The binder covered a patch on a reactive intermediate/imine deaminase from a Coxiellaceae bacterium, made of two short helical stretches, the loops beside them and the edge of a strand. The surface mixed acidic side chains with exposed prolines and other nonpolar residues.

Target sequence: MTISSIHTDNAAQPIGPYQQACCFEKILWTSGQIGLHPETGTLTQDPQKQIQQALDNCQAILQAGNSDWQHVIKATLFTTDMTLMPIINDLYTTHLGSHRPARSCVEVSQLPKGACFEIELVAIQNPTN

Starting binder, a 119-residue nanobody: QVQLVESGGGLVQAGGSLRLSCAASGSKVKENLMGWYRQAPGKQRELVAAISRGDLAIYADSVKGRFTISRDNAKNTVYLQMNSLKPGDTAVYYCNLTKISYGGERDYWGQGTQVTVSS

Modelled complex:
Amino acid sequence: MTISSIHTDNAAQPIGPYQQACCFEKILWTSGQIGLHPETGTLTQDPQKQIQQALDNCQAILQAGNSDWQHVIKATLFTTDMTLMPIINDLYTTHLGSHRPARSCVEVSQLPKGACFEIELVAIQNPTN
Amino acid sequence: QVQLVESGGGLVQAGGSLRLSCAASGSKVKENLMGWYRQAPGKQRELVAAISRGDLAIYADSVKGRFTISRDNAKNTVYLQMNSLKPGDTAVYYCNLTKISYGGERDYWGQGTQVTVSS
Repeated sequence: MTISSIHTDNAAQPIGPYQQACCFEKILWTSGQIGLHPETGTLTQDPQKQIQQALDNCQAILQAGNSDWQHVIKATLFTTDMTLMPIINDLYTTHLGSHRPARSCVEVSQLPKGACFEIELVAIQNPTN
Repeated sequence: QVQLVESGGGLVQAGGSLRLSCAASGSKVKENLMGWYRQAPGKQRELVAAISRGDLAIYADSVKGRFTISRDNAKNTVYLQMNSLKPGDTAVYYCNLTKISYGGERDYWGQGTQVTVSS
């Protein structure tokens, strides 16, 4: 039984003591993703672009972990402003298509780097081919 | 009974400015996501701008830098300042209020105001 970690240059690099994702027994847990750019490490002030970048970071981590949005079983969303949920939902649904994993969303007082949105995922890895 | 009444539309020459207003009743603009959408003939309704409870503003790429969404909480009114107007901005503009509740999202729409930009 071994915990492994996932790393990709196509998602934001960790800014603290964590991995982009960890895997155990074909289950993948991502760290919380905010809209940090994977190359520059910067956070745009544009809320919609923050949300899109956070989702794109998740996509890159899923791919590096041999998974995808269709294999997500749980999503946990954090926002500093719950009234952004219609915008969040629109962008989130573009990634998920018709798939509907279990989901929680909560409003928080602050997120790292002053982000307006953060998301973490639990997903099933594809069988080894 | 949420009601939204848009005003301020009209005919304007390219390069000109208009300010749209949306007076709300039955719900508070300060507590909800407020938005402006537009629909040109034969096209789908598209988001133009939105402002969150926390004053986070979102703009369509085609209007960024030219349009500004704002609100006056005391008057329960949302505005869209439209500068440097182009013929492609011609559309019916709709005010939107989106309520977040335990049971989901509920959208409320105004009747729309026509904006026509002549070349």

All structures and outcomes here are model predictions, untested by experiment. Numbering runs sequentially along each chain rather than following an antibody scheme. Mutations are always the binder's, and the residues they contact are the target's. Each trial was made on the reference, the best design up to that point.

Trial 1 combined p.Ser52Asn, p.Gly54Asn, p.Tyr59Lys and p.Glu105Gln. In the CDR2 loop, Ser52 and the Gly54 backbone hydrogen-bonded to the target's Asp81, Ser52 also touched Leu84, and Tyr59 grazed Gln48. In CDR3, Glu105 lay against Pro86 and hydrogen-bonded to Asn89. Against the reference, the variant likely lost on binding, by a wide margin. It had no reliable pose, perhaps because asparagine crowded the serine's site.

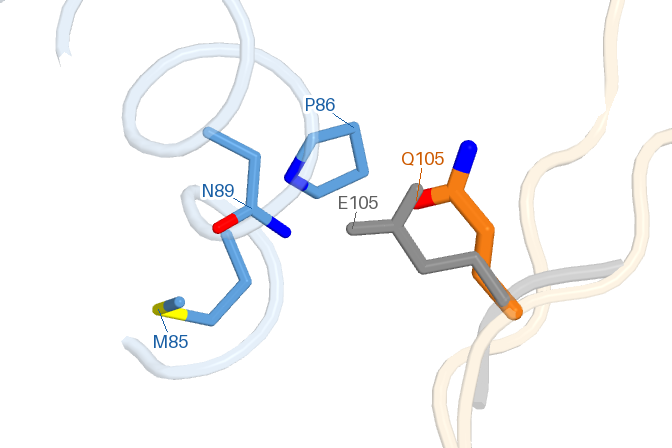
The p.Glu105Gln mutation overlaid on the earlier pose near Met85, Pro86 and Asn89, with the old side chain gray, the new one orange and target residues blue. The close-ups each come from a single predicted structure, whose polar contacts are dashed; the text goes by what most predictions agree on, which may be fewer bonds.

Trial 2 tried p.Gly54Arg, p.Ile100Val and p.Glu105Ile. Gly54 bonded to Asp81, both CDR3 residues touched Pro86, and Glu105 also bonded to Asn89. With these mutations, the complex was predicted to form more readily, and the variant became the reference. Arg54 kept the backbone bond, leaned against Asp81 and added a hydrogen bond to the Thr80 backbone. Val100 met Thr83, Met85 and Pro86, while Ile105 kept only Pro86. Extra hydrogen bonding and nonpolar cover for the helix may both have helped.

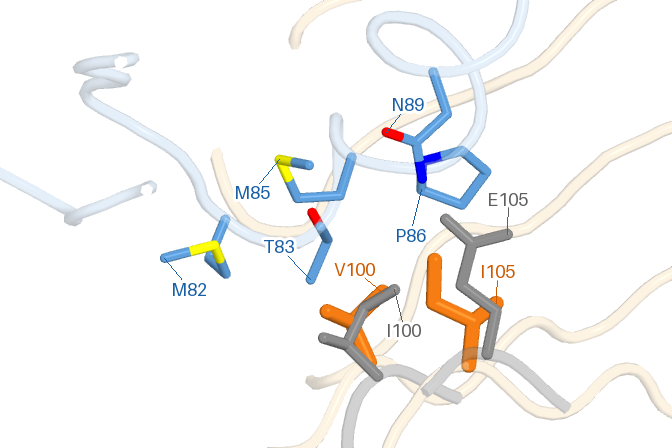
The p.Ile100Val and p.Glu105Ile mutations beside Thr83, Met85, Pro86 and Asn89.

Trial 3 brought p.Ser52Thr, p.Leu56Ala and p.Val100Tyr. Ser52 met Asp81 and Leu84, Leu56 rested on Pro47, and Val100 sat against the helix around Met85. The thing to know about this set is that it greatly weakened the predicted interaction. No placement was trustworthy. Threonine keeps a hydroxyl but adds a branch, which may have crowded the site, though the lost leucine or bulky tyrosine could also have been responsible.

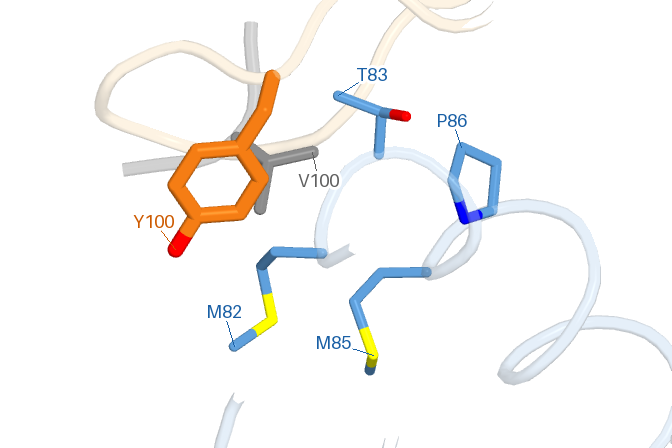
The p.Val100Tyr mutation near Thr83, Met85 and Pro86.

Trial 4 made p.Ser52Pro, p.Arg53Leu and p.Ile105Ala. Beside Ser52 and its bond to Asp81, Arg53 made backbone hydrogen bonds to Asp81 and Thr83, lay along Thr83 and formed a salt bridge with Glu107. Ile105 covered Pro86. Were the binder to take these on, the expected result would be a large loss of binding. The pose became uncertain, plausibly because a hydroxyl and a positive charge vanished from an acidic patch.

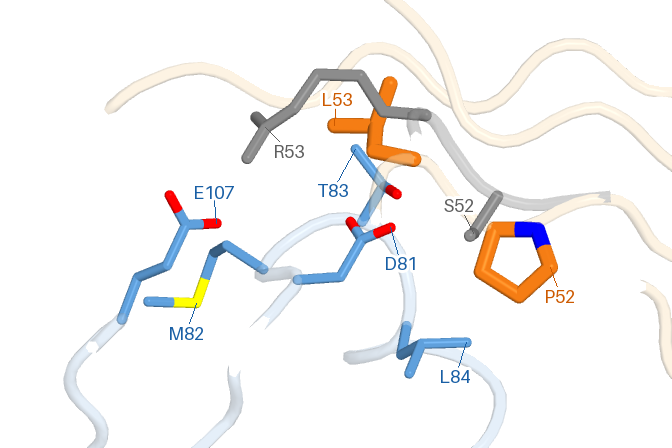
The p.Arg53Leu and p.Ser52Pro mutations overlaid on the earlier pose near Asp81, Thr83, Leu84 and Glu107.

Trial 5 paired p.Leu56Tyr with p.Tyr102Pro. Leu56 touched only Pro47, and Tyr102, in CDR3, had no lasting contact. This variant was a stronger predicted binder and replaced the reference. Tyr56 spread across Pro47, Asp81, Leu84 and Cys116 and hydrogen-bonded to Thr80. Arg53 also gained a salt bridge with Asp81, and Arg54 settled against Thr80. Pro102 stayed clear of the target, so the broad ring with its polar tip seemed the likelier cause.

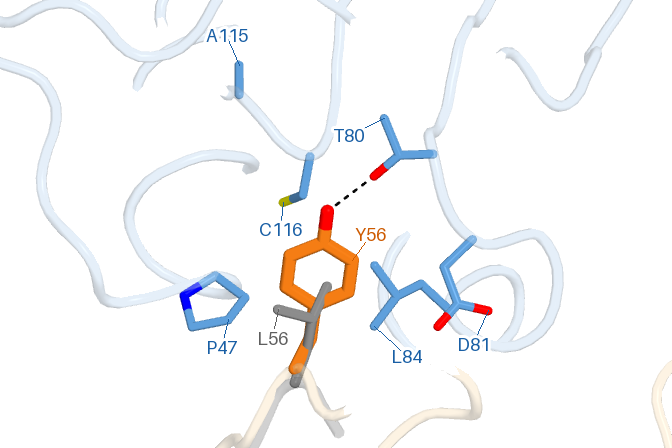
The p.Leu56Tyr mutation among Pro47, Thr80, Asp81, Leu84 and Cys116.

Trial 6 introduced p.Lys30Ser in CDR1, p.Asp55Gly and p.Ala57Leu in CDR2, and p.Gly103Glu in CDR3. Of the old residues, only Ala57 reached the target, brushing Pro47. The variant likely won on binding, and all four mutations were carried forward. Gly55 grazed Asp81, Leu57 still just brushed Pro47, and the other two made no stable contact. These contacts did not explain the gain, though removing an acid near Asp81 might have eased repulsion.

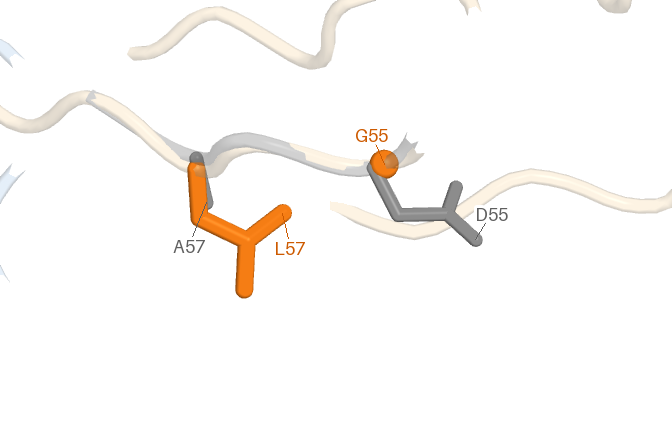
The p.Ala57Leu and p.Asp55Gly mutations, with no target residue close enough to draw.

Trial 7 tested p.Arg53Gly and p.Thr98Val. Arg53 engaged Asp81, Thr83 and Glu107, while Thr98, in CDR3, skimmed Pro86. With this pair, the modelled complex formed less readily. Gly53 kept both backbone bonds but lost the side-chain contacts with Thr83 and Glu107. That probably outweighed closer contact between Val98 and Pro86 and a new salt bridge from the binder's Asp61 to Lys49.

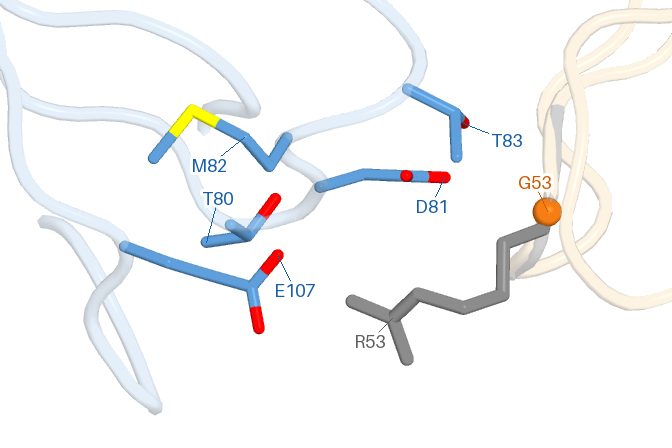
The p.Arg53Gly mutation near Asp81, Thr83 and Glu107.

Trial 8 combined p.Leu33Thr, p.Ser52Arg, p.Arg53Lys and p.Ile58Thr. Leu33, in CDR1, covered Thr83 and Pro86, and Ile58, in CDR2, lay against Gln48 and Ile87. Ser52 bonded to Asp81 and Arg53 paired with Glu107. This set sharply weakened the predicted interaction, leaving no dependable pose. Lysine preserved the charge, but any benefit may have been swamped by bulk at 52 and the shrinking of two nonpolar side chains.

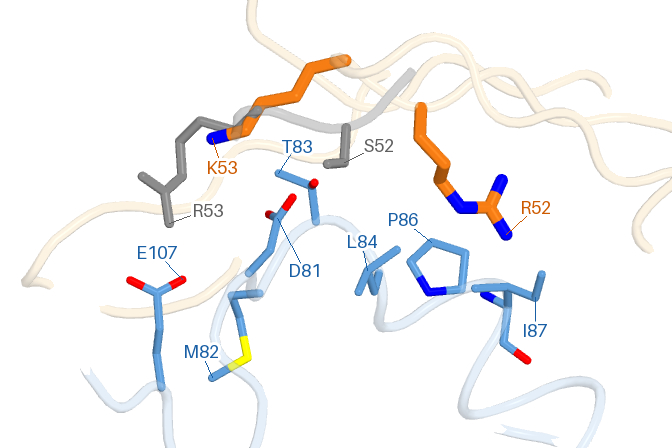
The p.Ser52Arg and p.Arg53Lys mutations near Asp81, Thr83, Leu84 and Glu107.

Trial 9 tried p.Glu31Asp, p.Arg53Leu, p.Gly55Asn and p.Val100Asn. Glu31, in CDR1, grazed Thr83, and Gly55 grazed Asp81, while Arg53 held its salt bridge and Val100 covered the helix. Adopting these would bring a large predicted loss of binding. The model could not place the binder with confidence. Losing the charge pair and putting an amide against Met85 and Pro86 were both plausible causes.

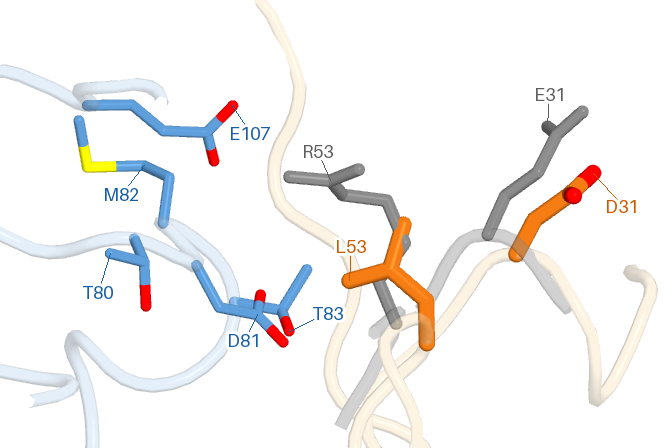
The p.Arg53Leu and p.Glu31Asp mutations near Asp81, Thr83 and Glu107.

Trial 10 made p.Thr98Ala and p.Ser101Thr in CDR3. Thr98 skimmed Pro86, and Ser101 had no regular partner. The variant was predicted to be about as effective a binder, so the reference stayed. Ala98 settled against Pro86, Ile105 reached Met85 and the binder's Asp61 paired with Lys49, but Val100 lost Pro86. The small shifts may have cancelled out.

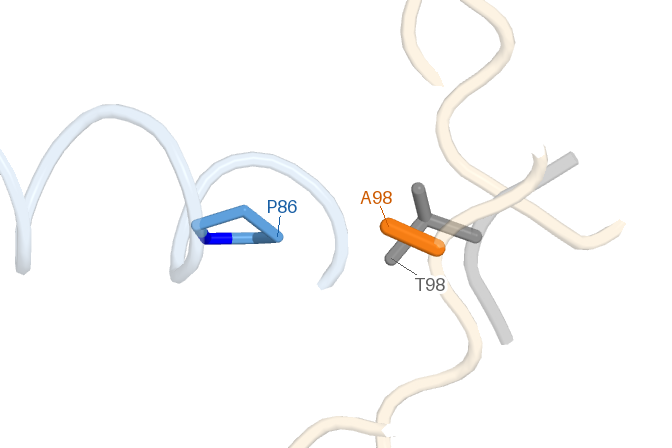
The p.Thr98Ala mutation beside Pro86.

Trial 11 paired p.Arg53Asn with p.Ile105Tyr. Arg53 bridged to Glu107 alongside its Asp81 and Thr83 contacts, and Ile105 rested on Pro86. Against the reference, the pair likely lost heavily on binding. Asn53 kept everything except the salt bridge. Tyr105 touched Met85 and Pro86 and hydrogen-bonded to Asn89 and the Met85 backbone. Those additions apparently could not replace the charge pair, or the ring carried a cost of its own.

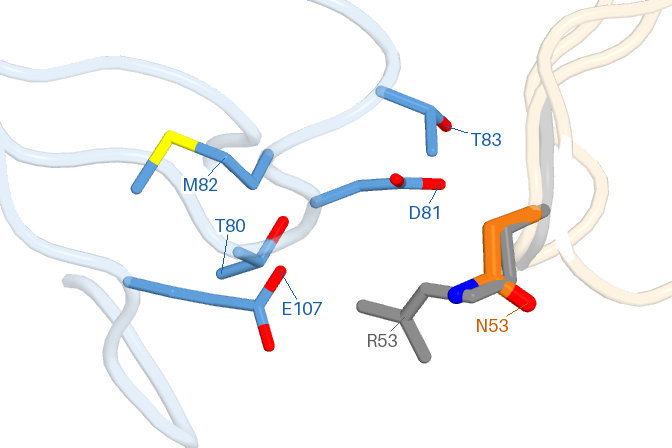
The p.Arg53Asn mutation near Asp81, Thr83 and Glu107.

Trial 12 brought p.Arg53His and p.Thr98Ile, replacing the partner of Glu107 and a light contact with Pro86. The complex was computed to form less readily. Ile98 pressed against Pro86, and His53 retained the backbone bonds and the Thr83 contact. Histidine is shorter than arginine and mostly uncharged, and the missing salt bridge was again the likely cost.

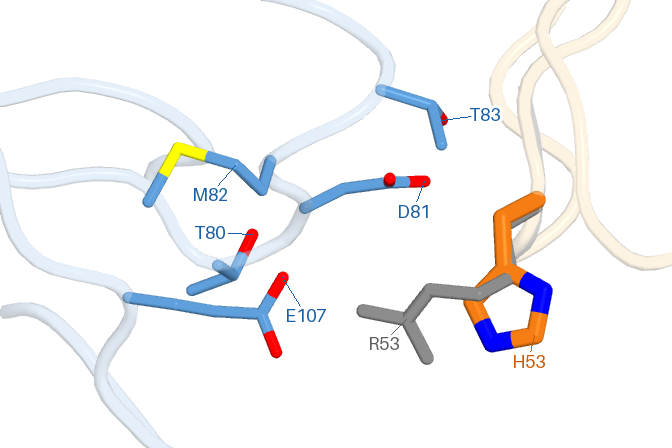
The p.Arg53His mutation near Asp81, Thr83 and Glu107.

Trial 13 tested p.Lys28Thr, p.Tyr56Phe and p.Ser101Thr. Lys28, in CDR1, and Ser101 had no persistent contacts, while Tyr56 lay among Pro47, Asp81, Leu84 and Cys116 and bonded to Thr80. Together the mutations weakened the predicted interaction. Phe56 kept the ring's contacts but lost the hydrogen bond, and Ile105 gained Met85. Neither new threonine engaged the target, which pointed to the missing hydroxyl.

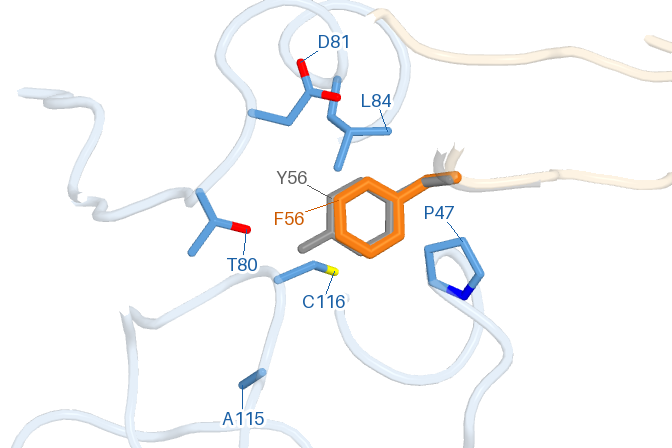
The p.Tyr56Phe mutation among Pro47, Thr80, Asp81, Leu84 and Cys116.

Trial 14 made p.Leu57Arg and p.Ile105Trp. Leu57 brushed Pro47, and Ile105 covered Pro86. Were the binder to take on both, a loss of binding would be expected. Arg57 still only brushed Pro47, while Trp105 touched Pro86 and Asn89. No contact disappeared, so the cause was unclear.

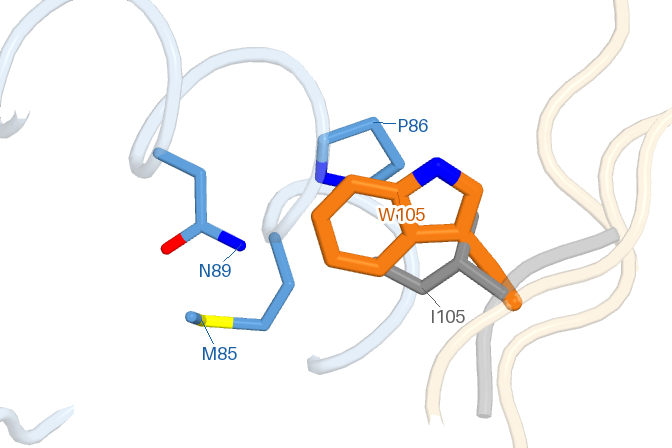
The p.Ile105Trp mutation near Met85, Pro86 and Asn89.

Trial 15 combined p.Asn32Tyr, p.Leu33Asn and p.Arg53Val. In CDR1, Asn32 grazed Thr83 and Leu33 covered Thr83 and Pro86, while Arg53 paired with Glu107. The variant was a far weaker predicted binder, with no convincing pose. Giving up both a nonpolar contact and the salt bridge may have been too much.

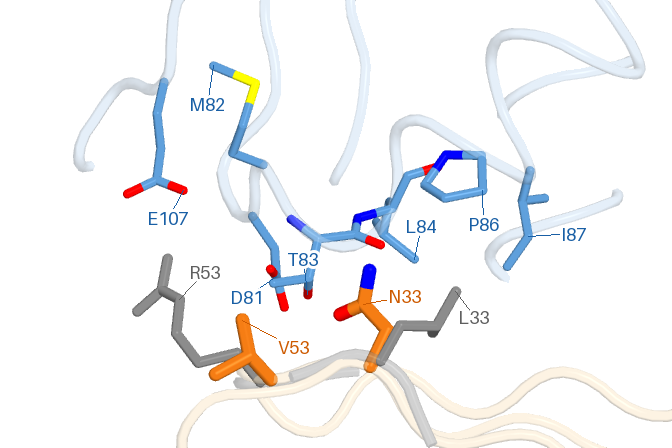
The p.Arg53Val and p.Leu33Asn mutations overlaid on the earlier pose near Thr83, Pro86 and Glu107.

Trial 16 tried p.Arg53Tyr, p.Gly55Tyr, p.Ile58Leu and p.Ile105Ala. Arg53 engaged Asp81, Thr83 and Glu107, Gly55 grazed Asp81, Ile58 met Gln48 and Ile87, and Ile105 covered Pro86. The set likely lost on binding, and by a lot. Tyr53 touched Asp81 and Thr83 and hydrogen-bonded to Glu107, but lost its backbone bond to Asp81. Tyr55 only skimmed Asp81, Leu58 traded Gln48 for Pro47, and Ala105 scarcely reached Pro86. Arg54 took up a salt bridge with Glu107, which apparently could not offset the losses.

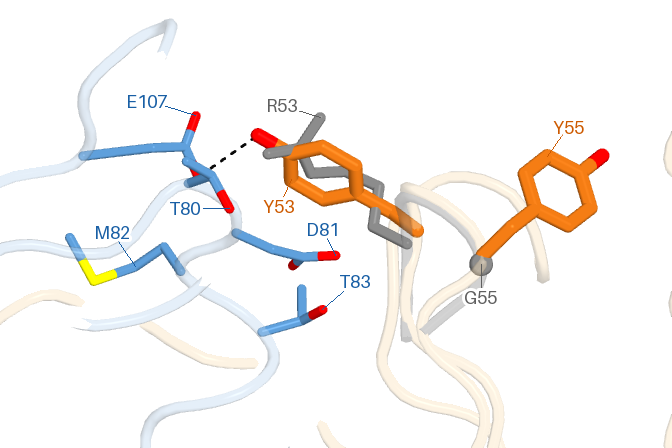
The p.Arg53Tyr and p.Gly55Tyr mutations near Asp81, Thr83 and Glu107.

The best design was the one from trial 6, which also carried the mutations of trials 2 and 5. It was predicted to bind far better than the start, with a confidently modelled interface.

Final sequence: QVQLVESGGGLVQAGGSLRLSCAASGSKVSENLMGWYRQAPGKQRELVAAISRRGYLIYADSVKGRFTISRDNAKNTVYLQMNSLKPGDTAVYYCNLTKVSPEGIRDYWGQGTQVTVSS

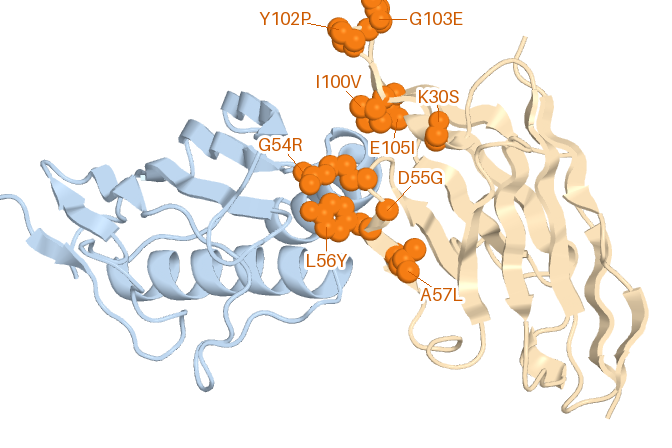
The final complex, with the target pale blue, the binder pale orange and side chains that differ from the start as orange spheres.

For this target, the predictions favor a CDR2 fitted to Thr80, Asp81 and Glu107. That means a small serine at binder position 52, arginine at 53 for the salt bridge, arginine at 54 to reach the Thr80 backbone, and tyrosine at 56 for both its ring and its hydroxyl. Around the target's helix from Thr83 to Ile87, they favor medium-sized aliphatic residues: Leu33, Ile58, Val100 and Ile105. The framework's Lys64 paired with the target's Asp46 but was never varied.

The predictions argue most consistently against replacing the binder's Ser52 or Arg53. They also discourage polar residues at 33, 58 and 100, and large rings at 100 or 105, even where a ring adds contacts. Every trial changed several residues at once, so each of these preferences remains an inference.